Target, a DUF2283 domain-containing protein from Bacteroidota: MHIIAFMKQPKNRMDTIKITYDNLGNTLDIWFTKPTNDIICDDLENEMIVKRDKSGNILGIEVLNYVKNKQTNVESLPVELSLIHR

Starting minibinder, 93 residues: MKVLYRLNIYPGEGKSGIYNLVRKEDGEQKQAIFKFDKDGKLESLKVTDKENLKEFVEENLKNAEKVKSRYPISDEELEEIKEMIRKAVKEVL

Predicted structure:
């Protein structure tokens, strides 16, 4: 009779979502995975750029001209995060 | 009065890409967004100030030495992109 032993459990965590606003460029950059240089960019409508790997998976998005008024010097980056458990 | 410039580079497949040129002076922003197709032809251009486009682009490309690129590119790739932008400006004018 073999005893089933649990050697290791797989690491079960989400990648960190990285959000960056560039005041000079007025761009909002969002990565869903670790940032990488090995990407292909394509245009979505409304000044949105999708960042894909060579297999076509979406790794991030970037929104150009994010703040619409001419005074774009943002001093804080407001973000609301929530997790729905049920 | 300080004028700051950003050149953002988003390369696609082939010769395609999206290039965002931004100029800020005293908090005011002007910009031009160039989109090129896979053959390197200008597909669209969105610009704040059409009348001064040539000067705007020339100043941006000249001062872009300290531009933060989101993706590492070689000096050769950067100069190719700048030349594509310069050619596109001549075609629009």
């Amino acid at each position: 009779m073999h005893i089933i032993a649990f050697m290791k459990q797989p690491k079960n965590r989400m990648d960190t979502i990285k959000i960056t606003y560039d005041n000079l460029g007025n761009t909002l950059d969002i990565w869903f995975t670790k940032p990488t240089n090995d990407i292909i960019c394509d245009d979505l409508e409304n000044e949105m750029i999708v960042k894909r790997d060579k297999s076509g998976n979406i790794l991030g998005i970037e929104v150009l001209n994010y703040v619409k008024n001419k005074q774009t010097n943002v001093e804080s980056l407001p973000v609301e995060l929530s997790l729905i458990h049920r | 009065m300080k004028v700051l410039y950003r050149l953002n580079i988003y390369p696609g497949e082939g010769k395609s890409g999206i290039y965002n040129l931004v100029r800020k002076e005293d908090g005011e922003q002007k910009q031009a967004i160039f989109k090129f197709d896979k053959d390197g032809k200008l597909e669209s251009l969105k610009v704040t100030d059409k009348e001064n486009l040539k000067e705007f682009v020339e100043e941006n490309l000249k001062n872009a030495e300290k531009v933060k690129s989101r993706y590492p590119i070689s000096d050769e790739e950067l100069e190719e992109i700048k030349e594509m932008i310069r050619k596109a400006v001549k075609e629009v004018l």

The site spanned the target's strands and neighboring loops, mixing acidic residues (D22, D43, E47, E62) with hydrophobic ones (L24, I40, I49, L64). The binder met it mainly through its own strands and a loop. All structures and binding outcomes here were computed, not measured. Each mutant was compared with the parent, the best design up to that point.

## Mutant 1

If N60V were made, the prediction ran, binding would be about unchanged. Neither the polar asparagine nor the hydrophobic valine kept contact with the target from this position in the binder's first helix.

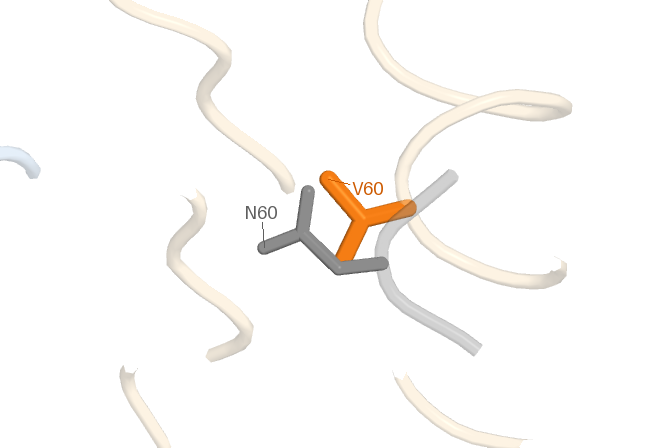
N60V, with the old side chain gray and the new one orange; target residues, blue in close-ups, are too distant to appear. In every panel, a dashed line is a polar contact in that particular model; a bond that most other predictions lack is treated as absent in the text.

## Mutant 2

The predicted effect of K24I was weaker binding. On binder strand 2, lysine had rested against target L24 and hydrogen-bonded to N73. Isoleucine, shorter and nonpolar, only grazed target N23 and L24, so the lost reach and hydrogen bond may explain the cost.

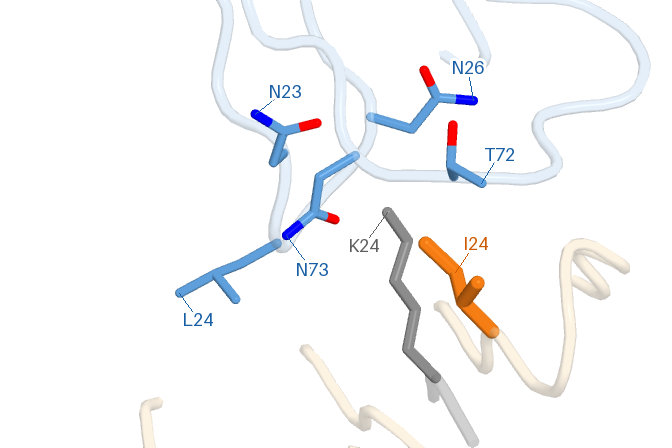
K24I beside target N23, L24 and N73.

## Mutant 3

Computed for R70N: essentially unaltered binding. This binder loop residue traded salt bridges with target D22 and E62 for contact with W31 and I39 and a hydrogen bond to K51. The new interactions may have offset the old.

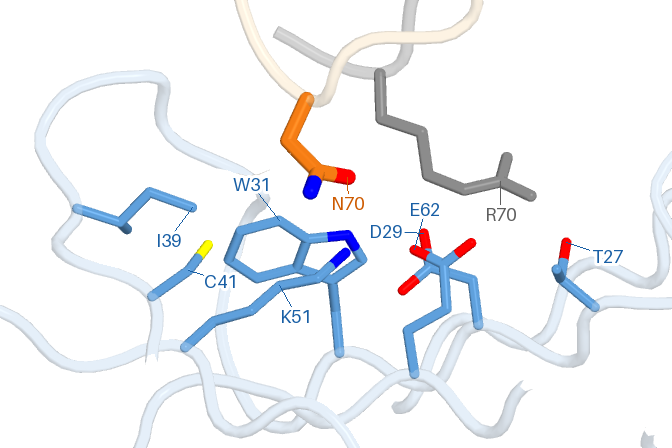
R70N with target W31, I39, K51 and E62.

## Mutant 4

With L4F, R6E and I18A, predicted binding was severely compromised, and no reliable pose emerged. On binder strand 1, L4 and R6 had lain against target L24, with R6 also pairing with D22; on strand 2, I18 had covered target D43 and I49. Glutamate facing D22 could repel it, and alanine offers little surface, but the effects were not separated.

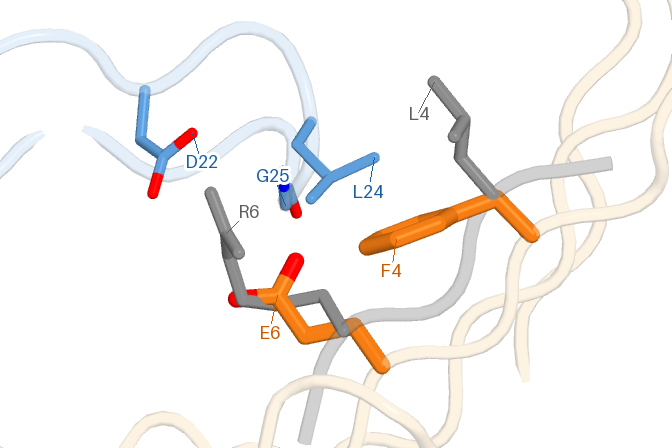
R6E and L4F near target D22, L24 and G25.

## Mutant 5

The expected effect of G12N, N20R and K24I was stronger binding, and this mutant became the parent. The pose shifted. On binder strand 1, N12 lay against target I40 and hydrogen-bonded to the C41 backbone, where glycine had hardly touched. On strand 2, R20 kept asparagine's contact with target L64 and added hydrogen bonds to N65 and the G25 backbone. Binder I24 only skimmed the target. Since K24I alone had been unfavorable, the gain plausibly came from the other substitutions or the combination.

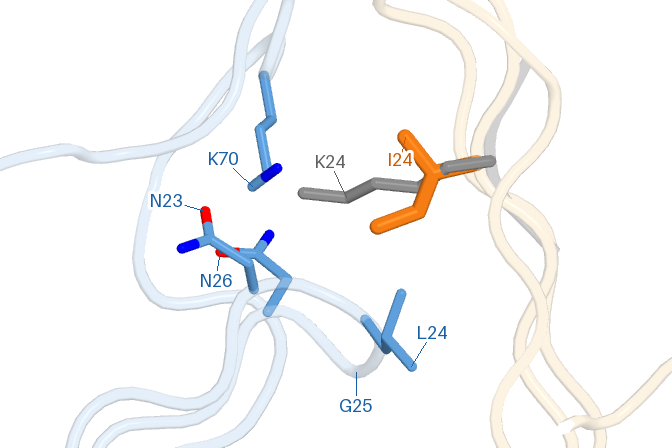
K24I near target N23, L24, N26 and K70, with the old binder laid onto the new pose.

## Mutant 6

Computed for Y10S with R20S: much weaker binding, without a trustworthy pose. Y10, on binder strand 1, had covered target C41 and I49 and hydrogen-bonded to E62. Serine is probably too short to replace either that ring or binder R20's reach to target G25 and N65.

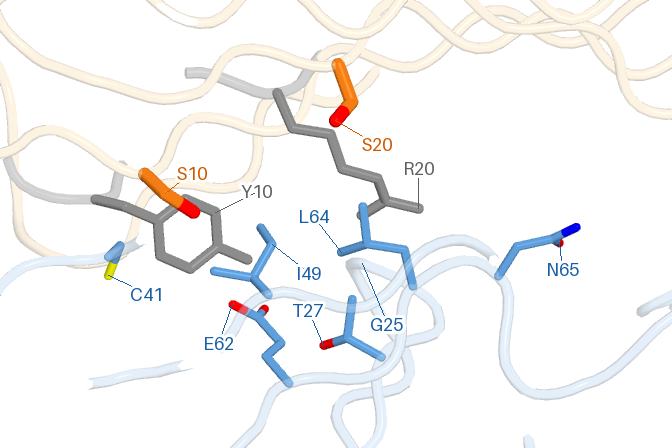
Y10S and R20S with target G25, C41, I49, E62 and N65.

## Mutant 7

If M1T, I18L and G27H were made, binding was expected to suffer greatly. The binder's N-terminal residue lost target Q71 and T72, and L18 kept target D43 and I49 but lost D42. In a binder loop, H27 bonded to the target's Q71 backbone in place of glycine's backbone hydrogen bond with K70. No single loss could be blamed.

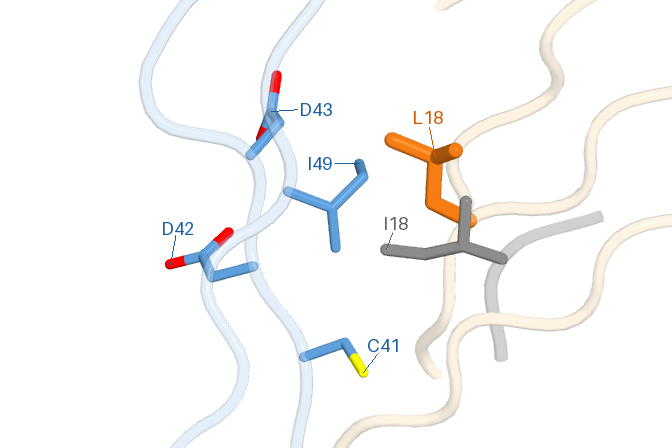
I18L beside target D42, D43 and I49.

## Mutant 8

The modelled effect of L4K, N12G and I18L was weaker binding. Binder K4 still lay against target L24, but G12 gave up asparagine's hydrogen bond to target C41, and L18 again missed target D42. The pose shifted, restoring some starting contacts, apparently without making up the difference.

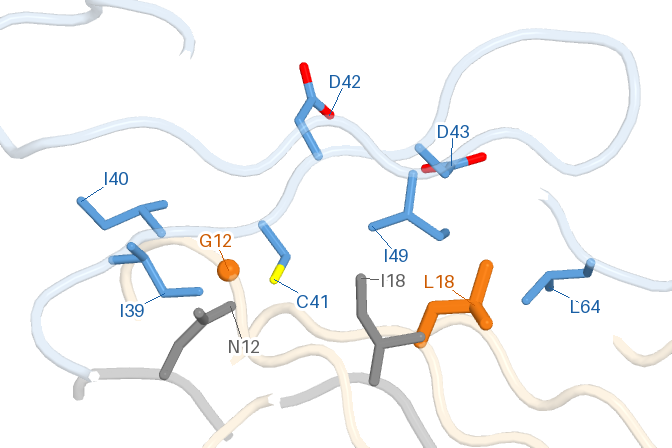
I18L and N12G near target I40, C41, D42 and I49.

## Mutant 9

Computed for M1F with Q29S: little change in binding. Binder F1 merely brushed target Q71. On strand 3, S29 kept glutamine's hydrogen bond to target N65 but lost the one to N26, while binder Q31 gained one to target E47. A small polar residue seemed adequate here.

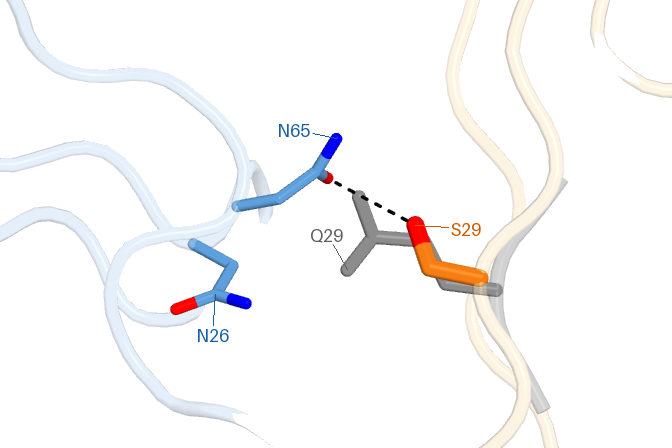
Q29S with target N26 and N65.

## Mutant 10

If L4I were made, the model indicated, binding would be compromised. Both isomers touched target L24, so that contact did not explain the result. Isoleucine branches nearer the backbone and may have disturbed the fit: binder M1 lost target Q71 and V22 lost target G25, although binder K68 gained a salt bridge with target D22.

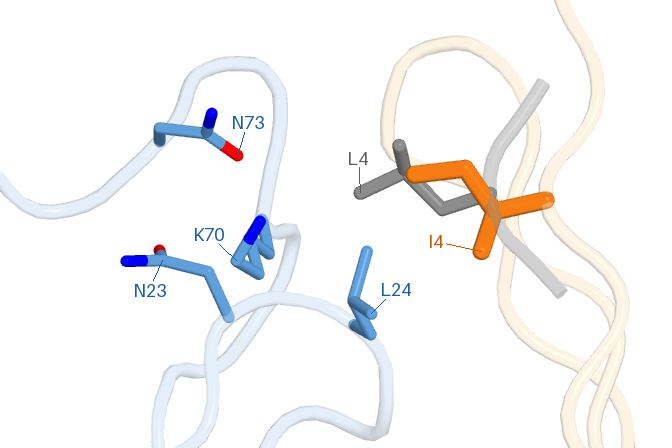
L4I near target N23, L24 and K70.

## Mutant 11

The predicted effect of M1Q, L4Y and K46A was binding neither clearly stronger nor weaker. Binder Y4 kept the contact with target L24, so an aromatic ring could fit there. Q1 let go of the target, and A46, on binder strand 4, lost lysine's salt bridge with target D43, suggesting that both interactions were dispensable.

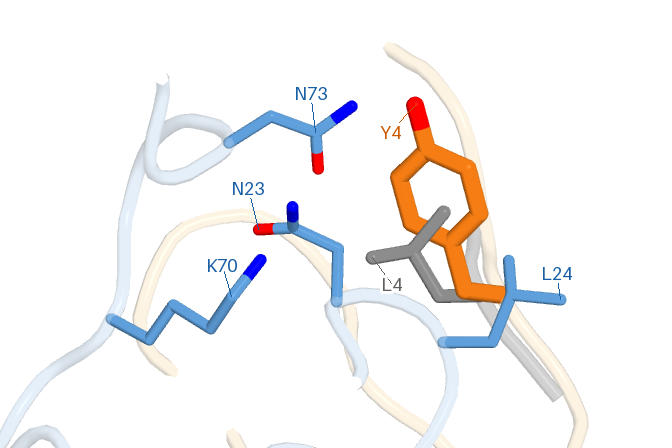
L4Y near target N23, L24 and K70.

## Mutant 12

Computed for R6Q with I24Y: far weaker binding. Binder Q6 hydrogen-bonded to the backbone of target L24 and G25 but, being neutral, could not keep the salt bridge with D22. Binder Y24 also bonded to target G25, while G27 lost its backbone bond with target K70. The lost charge, the added bulk or both may have been responsible.

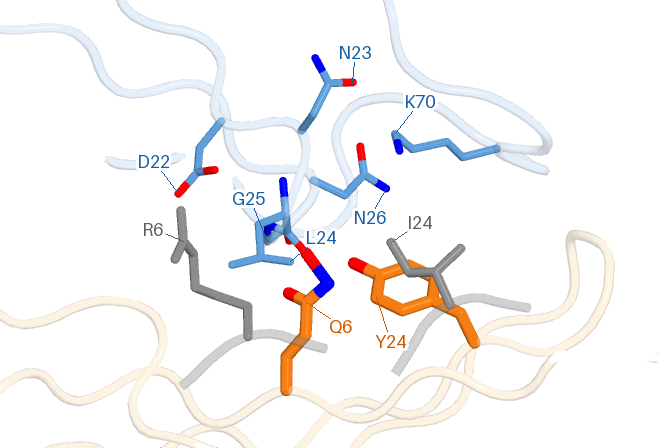
R6Q and I24Y with target D22, L24, G25 and K70.

## Mutant 13

With Q31L, K68E and R70E, binding was predicted to be heavily compromised. On binder strand 3, position 31 made only slight contact before and after. In the binder loop, K68 had touched target D22, hydrogen-bonded to T27 and paired with E62; E68 held none of these. As the pose shifted, E70 left target I39 for a salt bridge with target K18. Reversing charges beside an acidic patch probably caused repulsion.

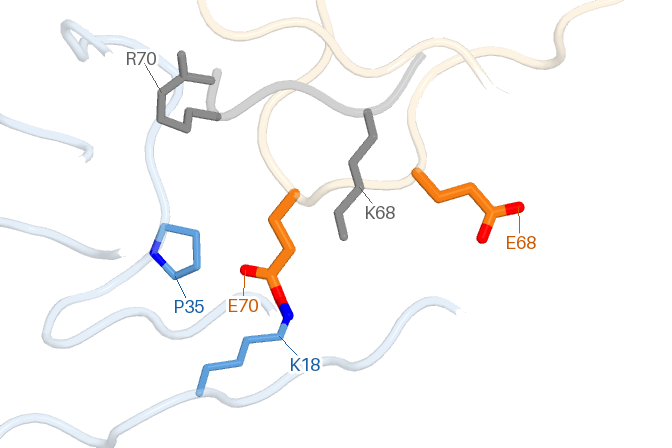
R70E and K68E with target K18 and P35, with the old binder laid onto the new pose.

## Mutant 14

The expected effect of E65L with K82V was stronger binding, and both were carried forward. These positions, in binder helices 1 and 2, had no lasting target contact before or after. Elsewhere, binder I24, Q31 and P72 gained target N26, E47 and N37, respectively, while K68 lost target E62 and R70 lost I39. Any benefit was presumably indirect.

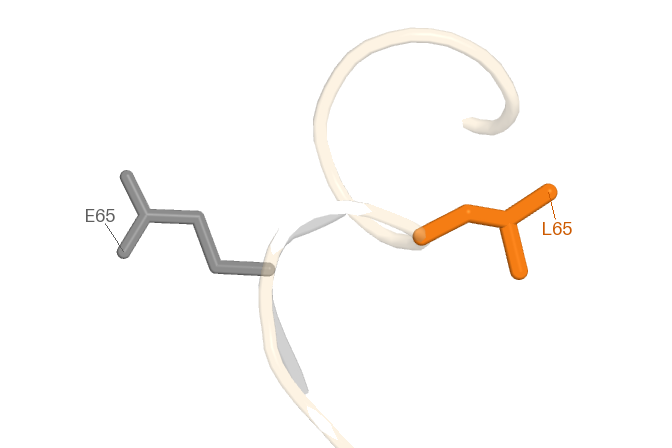
E65L, with the old binder laid onto the new pose and no target residue near enough to draw.

## Mutant 15

Computed for R6Q, N12Y and Q29R: much weaker binding. Binder Q6 reduced the salt bridge with target D22 to a hydrogen bond. Y12 kept target I40 but lost the bond to C41, and R29 touched target N26 without glutamine's bonds to N26 and N65. The combined loss of polar interactions was a plausible cause.

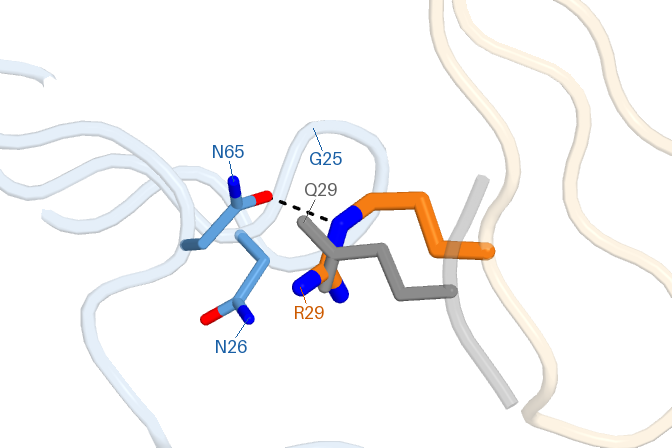
Q29R near target G25, N26 and N65.

## Mutant 16

If M84K were made, binding was predicted to improve, so this mutant became the parent. Neither residue engaged the target from binder helix 2, and binder I24 lost its contact with target K70. The contacts did not explain the gain.

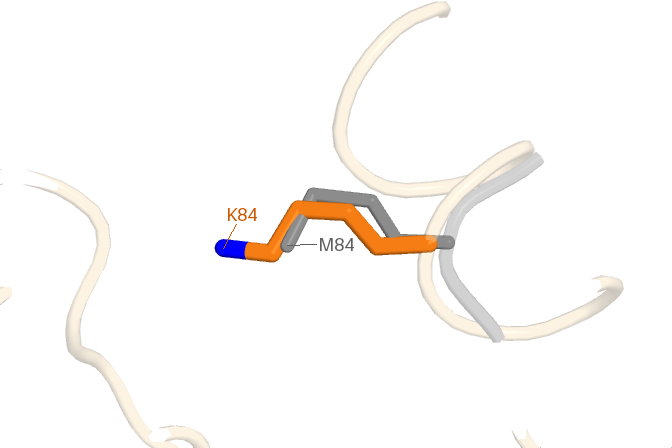
M84K, with no target residue near enough to draw.

## Mutant 17

The modelled effect of R20A with Q31H was far weaker binding. Binder A20 scarcely reached target L64 and lacked arginine's hydrogen bonds to G25 and N65. H31 gained a hydrogen bond to target E47, but binder Y10 lost target L64 and P11 its backbone bond with C41. Removing arginine was a likely contributor, though it was not tested alone.

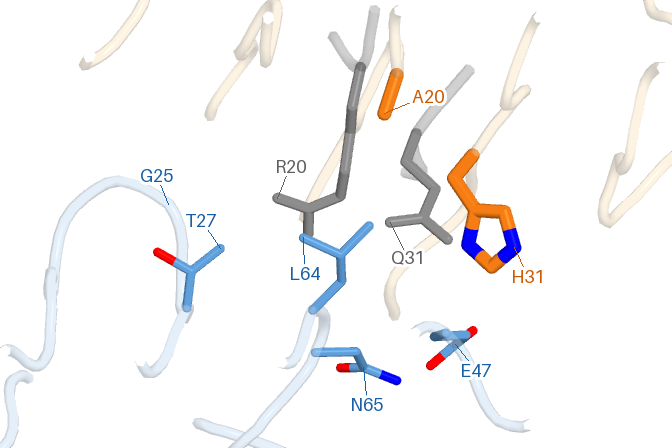
R20A and Q31H with target G25, E47, L64 and N65.

## What the target wants

The best design was mutant 16, carrying G12N, N20R, K24I, E65L, K82V and M84K. Its predicted binding was far better than the starting design's, with a confidently modelled interface.

Final sequence: MKVLYRLNIYPNEGKSGIYRLVRIEDGEQKQAIFKFDKDGKLESLKVTDKENLKEFVEENLKNALKVKSRYPISDEELEEIVEKIRKAVKEVL

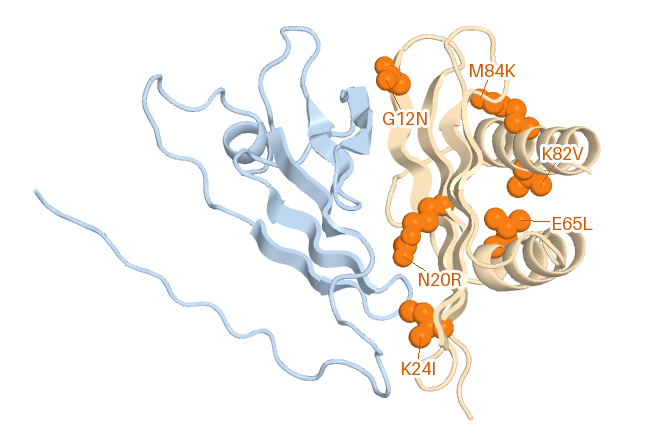
The final complex, with the target pale blue, the binder pale orange and side chains that differ from the start as orange spheres.

The predictions favored a binder with a positive residue at position 6, facing target D22, and a large aromatic residue at 10, covering target C41, I49 and L64 and bonding to E62. They favored asparagine at 12 for the target's C41 backbone, isoleucine at 18 over target D43 and I49, and a long hydrogen-bond donor at 20 reaching target G25 and N65. Most of these preferences were inferred from combined substitutions.

Against target L24, binder position 4 accepted leucine or tyrosine but fared worse with isoleucine. Positions 1, 46 and 60 appeared permissive, and helix substitutions away from the interface could help for unclear reasons. The changes to avoid, by these predictions, were removing the charge at binder position 6, shrinking 10 or 20 to a small residue, and placing acidic side chains opposite target D22 and E62.